User: I have a 72-residue minibinder designed against a peptide maturation system acyl carrier-related protein from Clostridium, possibly just one domain of it.

Target: MKDKKIIREKLLDILSNKYKRNIDKKENIWDLNLLGKAIRMEPSDLLCFFFDIEKQFNITISEEDIVKGKIKTVNTITEVIYKQCI

Starting design: MSRKERQAEFLKRIKGASPSRVFRALLLLLTYAKDPEFAKADREMLKIVAENLKKSKSKSKRAIGEFFLKKI

Computed backbone of the complex, before any changes:
């Protein structure tokens, strides 16, 4: 089954293993700003995560999606990935 | 991994990345620099990366560094 749930879970796995341990144990994380107070990724972590996403999903994240703020939460990133991985 | 170690890893990735990927990464950082909650940290990182790019052997990457330094 290919769906957004699988993408979200893969993103969470990357985050928990490399950037924010225990993020998979927090509630209501899907729509939280990754740089926000609840998650507190450093800017350099987000930038490395950006590169990891492009590598792991074999995609190119567009300038449009970036300036529209789509690289902010697990859910918005999932949408970006979903539209390119089909 | 420490903040300093992560910054070093990112700078290494920037060195090996295409100019297009570099531009998009800095554009991402710029969009977050406009958020008052995070502006100081994001501007500091943007400055570090852009100044590193000014030392690149790639003419395109040097131009990207200059461009983003003017946006700070």
């Amino acid at each position: 089954m290919k769906d957004k749930k699988i993408i979200r879970e893969k993103l969470l796995d990357i985050l928990s293993n490399k950037y924010k341990r225990n993020i998979d144990k927090k509630e209501n994380i899907w729509d939280l700003n990754l740089l926000g107070k609840a998650i507190r990724m450093e800017p350099s972590d987000l930038l490395c995560f950006f590169f990891d996403i492009e590598k792991q999903f074999n995609i190119t994240i567009s300038e449009e999606d970036i300036v529209k703020g789509k690289i902010k939460t697990v859910n918005t990133i999932t949408e970006v990935i979903y539209k390119q991985c089909i | 991994m420490s903040r300093k170690e992560r910054q070093a890893e990112f700078l290494k990735r920037i060195k090996g990345a295409s100019p297009s990927r570099v531009f998009r990464a800095l554009l991402l950082l710029l969009t977050y620099a406009k958020d008052p909650e995070f502006a100081k940290a994001d501007r500091e990182m943007l400055k570090i990366v852009a100044e590193n790019l000014k030392k690149s052997k790639s003419k395109s990457k040097r131009a990207i560094g200059e461009f983003f330094l003017k946006k700070i």

How does the binder sit?

Reply: The structures and binding effects here are all computed, and none has been checked by experiment.

Three binder helices meet the target. On helix 1, R6 forms a salt bridge with target D45, R13 forms one with target D52, and F10 rests against target L47, C48 and F51. Helix 2 lays A25, L28 and L29 across a hydrophobic patch comprising target L46, L47, F50, F51, I66 and I71, while binder R21 and R24 pair with target E54. Binder Y32, in the following loop, hydrogen-bonds to the backbone of target I71. On helix 3, F38 touches target L35 and G36, and M45 covers target P43, S44 and L47.

This design is our reference until a mutant outperforms it.

User: What does R24F do?

Reply: It is predicted to diminish binding sharply. Phenylalanine keeps the arginine's packing against target E63 and I66, but cannot make its salt bridge to target E54 or its hydrogen bond to the target I61 backbone. Those polar links probably anchor helix 2.

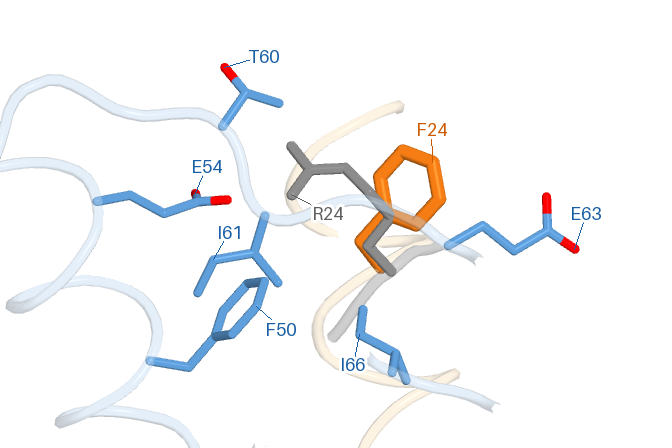
R24F near target E54, I61, E63 and I66, with the old side chain gray, the new one orange and target residues blue. In every panel, a dashed line is a polar contact in that particular model; the text counts only contacts that most of the models share.

User: And F38Q/M45V, on helix 3?

Reply: The modelled interface deteriorates. Binder residue 38 leaves target L35 and G36, and the short valine only grazes target P43 and L47, which methionine covered well. Both positions lose packing, so either could be responsible.

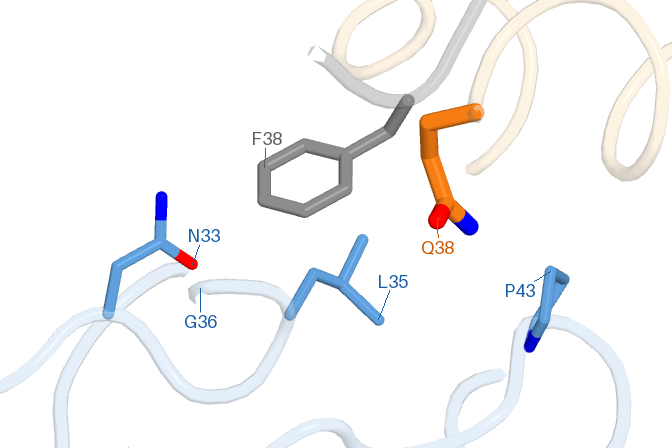
F38Q with target N33, L35, G36 and P43.

User: What about L28P?

Reply: It is expected to reduce affinity. Proline still touches target I66 and I71 but no longer reaches L46, L47 or F50. It likely underfills the patch, and may also distort helix 2.

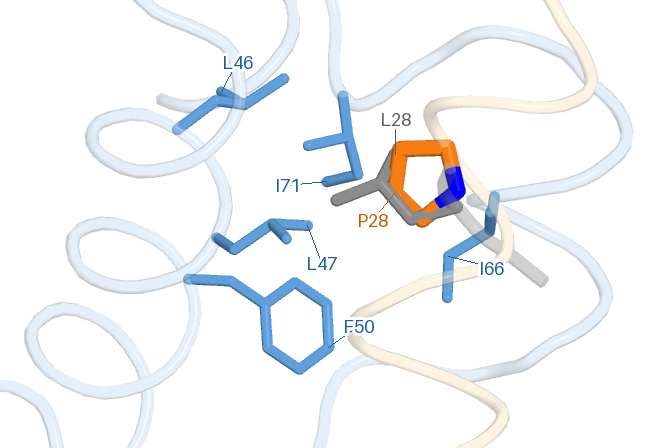
L28P with target L46, L47, F50, I66 and I71.

User: How does Q7T/L27Y compare?

Reply: Predicted binding is essentially unchanged, so the reference stays. Binder residue 7 only brushes target S44 in either form. Tyrosine keeps the leucine's contact with target V67 but gives up E63 and I66, suggesting some latitude at position 27.

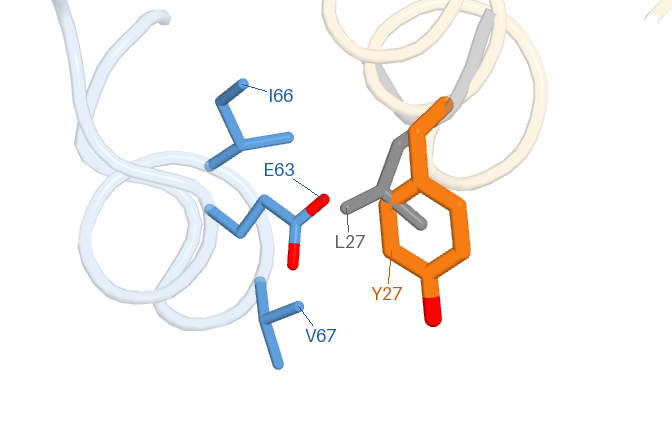
L27Y beside target E63, I66 and V67.

User: Suppose we take R24E/L28F.

Reply: The predicted effect is strongly negative, and the binder has no reliable placement. Glutamate could repel target E54, the arginine's former partner, and a rigid ring might crowd the hydrophobic patch. Without a trustworthy structure, both remain guesses.

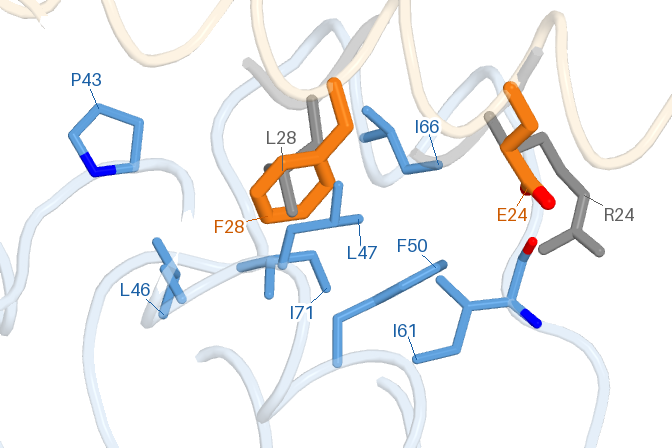
R24E/L28F with target residues including L46, L47, F50, I61 and I66.

User: And R3E/L28D?

Reply: Expected affinity falls steeply, and the binding position is again uncertain. Binder R3 only skimmed target E42 and S44, whereas L28 sat among hydrophobic side chains. Burying aspartate there is a plausible cost, though the pair does not isolate it.

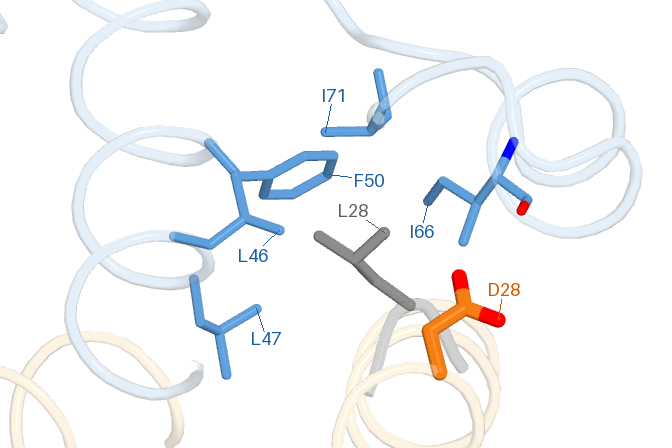
L28D with target L46, L47, F50, I66 and I71.

User: What happens with A25L?

Reply: The predicted effect is neutral. Leucine keeps the alanine's contacts with target F50 and F51 and adds L47. There seems to be room for nonpolar bulk, but no reward, so alanine stays.

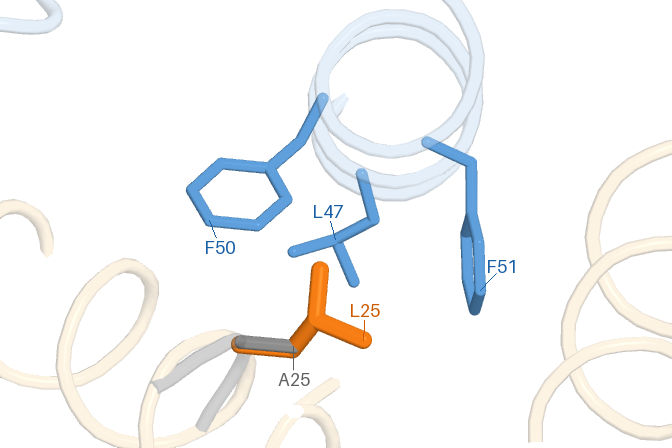
A25L against target L47, F50 and F51.

User: And A41G?

Reply: Predicted binding holds about level, and the reference stands. Alanine scarcely meets target P43, and glycine has no steady contact, so this methyl group probably contributes little.

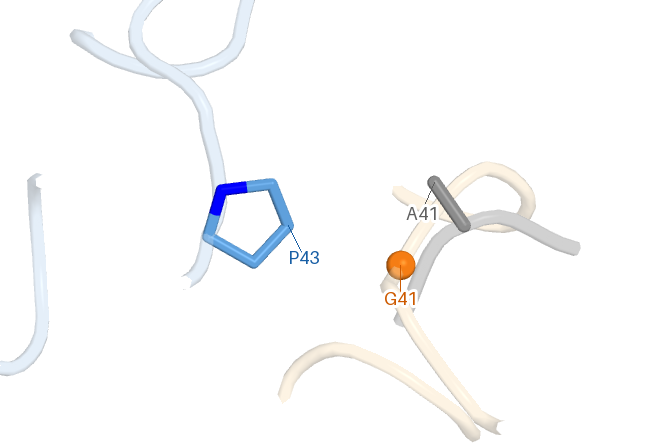
A41G near target P43.

User: What does R6L/A41T give?

Reply: This mutant is predicted to diminish binding. Leucine retains only target Y19, losing the arginine's salt bridge to target D45, hydrogen bond to the target K18 backbone and packing on S44 and C48. Threonine makes no lasting contact. R6L is the likelier cause, although neither mutation appears alone.

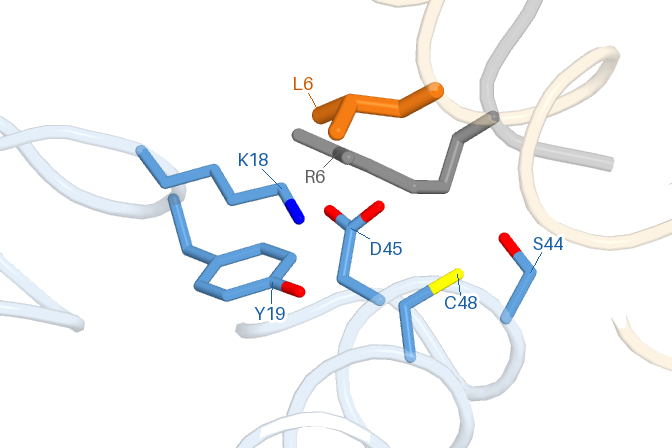
R6L with target K18, Y19, S44, D45 and C48.

User: How about L27K/F38Q?

Reply: The modelled interface improves, making this the new reference. Lysine packs against target I66 and V67, and its charge may suit nearby target E63, although no salt bridge shows here. Glutamine hydrogen-bonds to the backbone of target L35, which phenylalanine could not do. It lacked that bond alongside M45V, so its role seems to depend on context, and neither mutation earns sole credit.

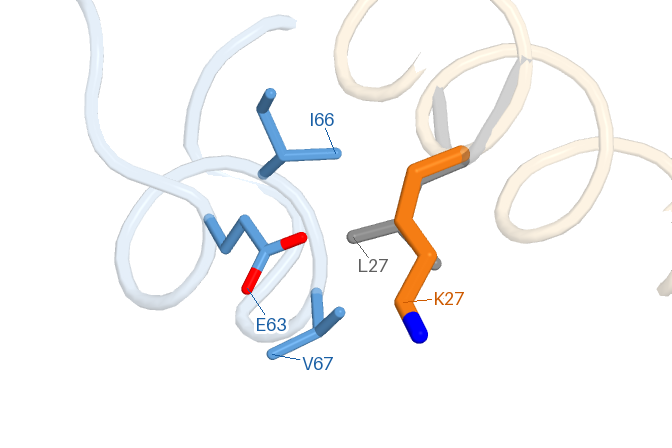
L27K beside target E63, I66 and V67.

User: On that background, what does L28M do?

Reply: It is expected to enhance affinity, and joins the reference. In the previous reference, leucine touches target L46, F50, I66 and I71; methionine reaches L47 as well. Its longer, flexible, uncharged side chain may fit the patch more closely, even as binder K27 loses contact with target I66 and V67.

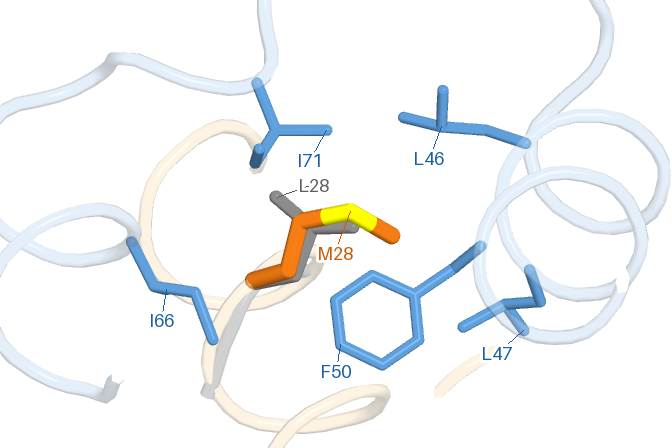
L28M with target L46, L47, F50, I66 and I71.

User: What about F10R/M28L?

Reply: The predicted effect is negative. Arginine abandons the phenylalanine's contacts with target L47 and F51 and takes over the target K18 backbone bond, which binder R6 loses. It also pairs with target D45. Leucine touches the same residues as methionine here, but undoes a favorable mutation, so F10R cannot take all the blame.

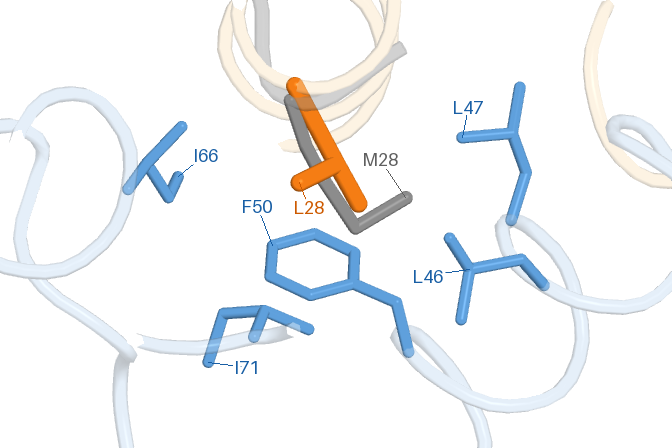
M28L with target L46, L47, F50, I66 and I71.

User: And K34E/D42H?

Reply: Together they are predicted to boost binding, and the reference now carries both. Binder K34 had no stable partner, whereas glutamate forms a salt bridge with target K72, hydrogen-bonds to target N33 and packs on target L35. Histidine sits against target P43, which the aspartate only grazed. Binder D35 also gains a salt bridge to target R40. Better charge matching is a reasonable explanation, but the two mutations are not separated.

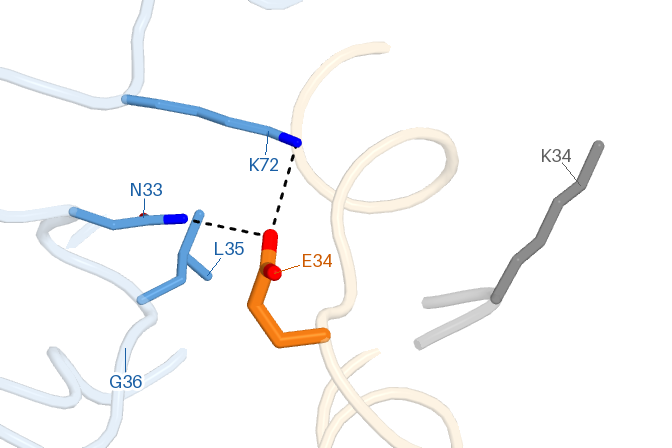
K34E with target N33, L35, G36 and K72, the old binder overlaid on the new pose.

User: How does F10A/M28L fare?

Reply: The modelled interface deteriorates. Alanine touches only target S44, giving up L47, C48 and F51, and leucine loses the methionine's contact with target L47. Binder R6 also lets go of target K18. F10 may steady helix 1, though reverting position 28 again clouds the comparison.

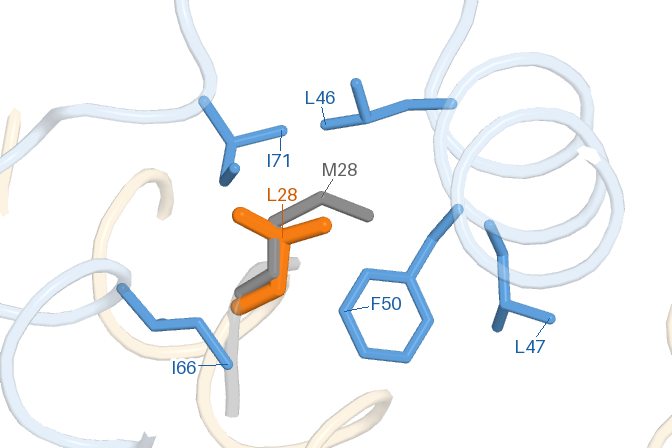
M28L among target L46, L47, F50, I66 and I71.

User: And L29I?

Reply: Expected affinity hardly moves, so leucine remains. Isoleucine keeps target L47 and drops P43, suggesting that either nonpolar shape serves here.

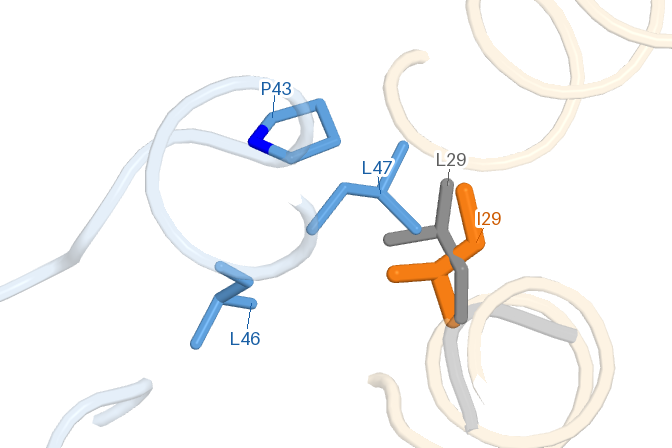
L29I with target P43, L46 and L47.

User: What does Q38W/A41V do?

Reply: It is expected to reduce affinity greatly. Tryptophan packs on target R40 and P43 but loses the glutamine's hydrogen bond and packing with target L35. Valine also settles against P43, while distant binder R6 loses its hold on target K18, Y19 and S44. The combined bulk may shift the whole binder.

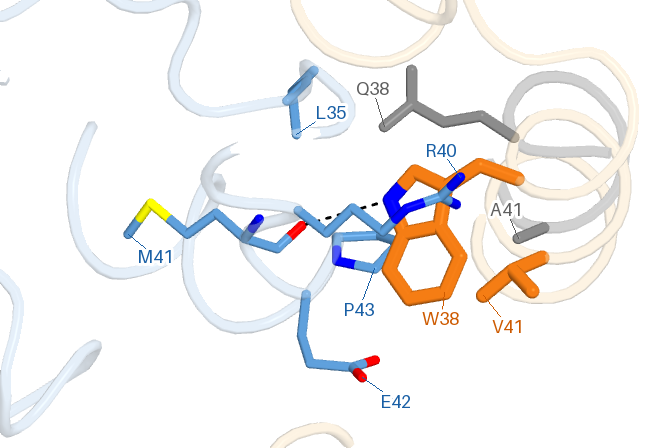
Q38W/A41V with target L35, R40, M41, E42 and P43.

User: What about A25H?

Reply: The predicted effect is negative. Histidine keeps target F50 and F51, adds L47 and hydrogen-bonds to the F51 backbone, but neighboring binder F23 and R24 lose packing on target E63. Since leucine was tolerated in an earlier background, the trouble may be the ring's polarity or rigidity more than its size.

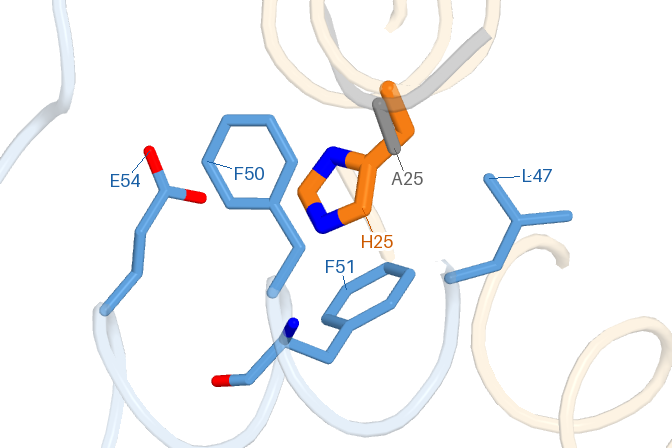
A25H with target L47, F50, F51 and E54.

User: And F23M/E37D?

Reply: These mutations are predicted to diminish binding. Methionine only brushes target E63, where phenylalanine packed, and aspartate loses the glutamate's faint touch on target R40. Binder M28 also slips off target L47. Such modest changes do not clearly explain the result.

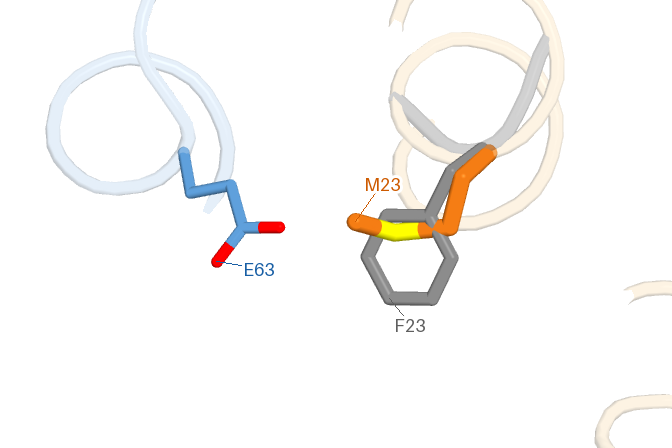
F23M next to target E63.

User: What happens with R24E/A25E?

Reply: The modelled interface deteriorates severely. Binder E24 loses the arginine's links to target E54 and the I61 backbone, lying instead against target E63, I66 and V67. Binder E25 puts a charge against hydrophobic target L47 and F50 and leaves F51. Repulsion and charge burial probably both contribute.

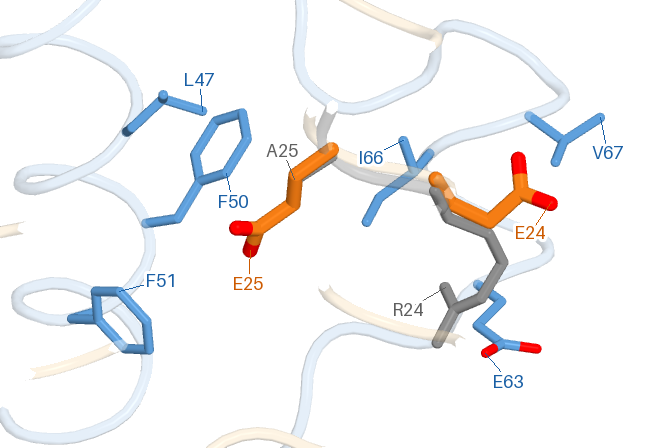
R24E/A25E with target L47, F50, F51, E63, I66 and V67, the old binder overlaid on the new pose.

User: Which design comes out best overall?

Reply: The reference carrying L27K/L28M/K34E/F38Q/D42H. It is predicted to bind far better than the start, with a confidently modelled interface in which binder K27 does form a salt bridge with target E63.

Final design: MSRKERQAEFLKRIKGASPSRVFRALKMLLTYAEDPEQAKAHREMLKIVAENLKKSKSKSKRAIGEFFLKKI

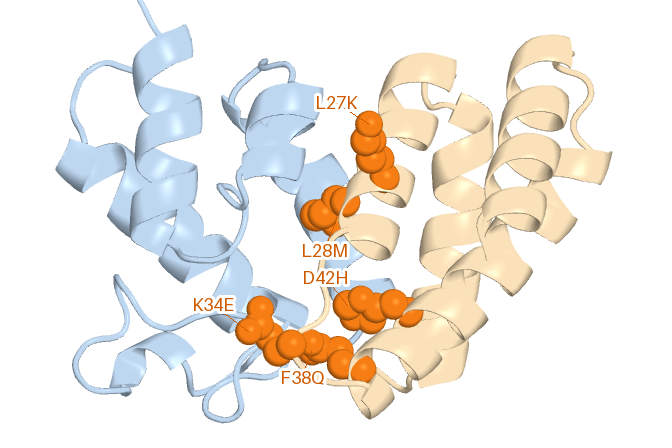
The final complex, with the target pale blue, the binder pale orange and side chains that differ from the start as orange spheres.

User: So what does this target want from a binder?

Reply: The predictions favor a nonpolar center surrounded by matched charges. Binder position 28 carries the center, with methionine preferred to leucine against target L46, L47, F50, I66 and I71. Alanine or leucine suits binder position 25, and leucine or isoleucine suits 29. Binder F10 and M45 extend the cover over target L47, though the case for them rests on paired mutations.

Around that center, the clearest preference is arginine at binder position 24, linking to target E54 and the I61 backbone. The best model also pairs binder R6 with target D45 and binder K27 with target E63. Near target L35, it favors binder E34 facing target K72 and binder Q38 bonding to the backbone, with binder H42 on target P43. Those choices are likewise supported only in combination.

The predictions argue against replacing binder R24 with an aromatic or acidic residue, putting proline or aspartate at 28, placing histidine or glutamate at 25, and enlarging 38 and 41 together.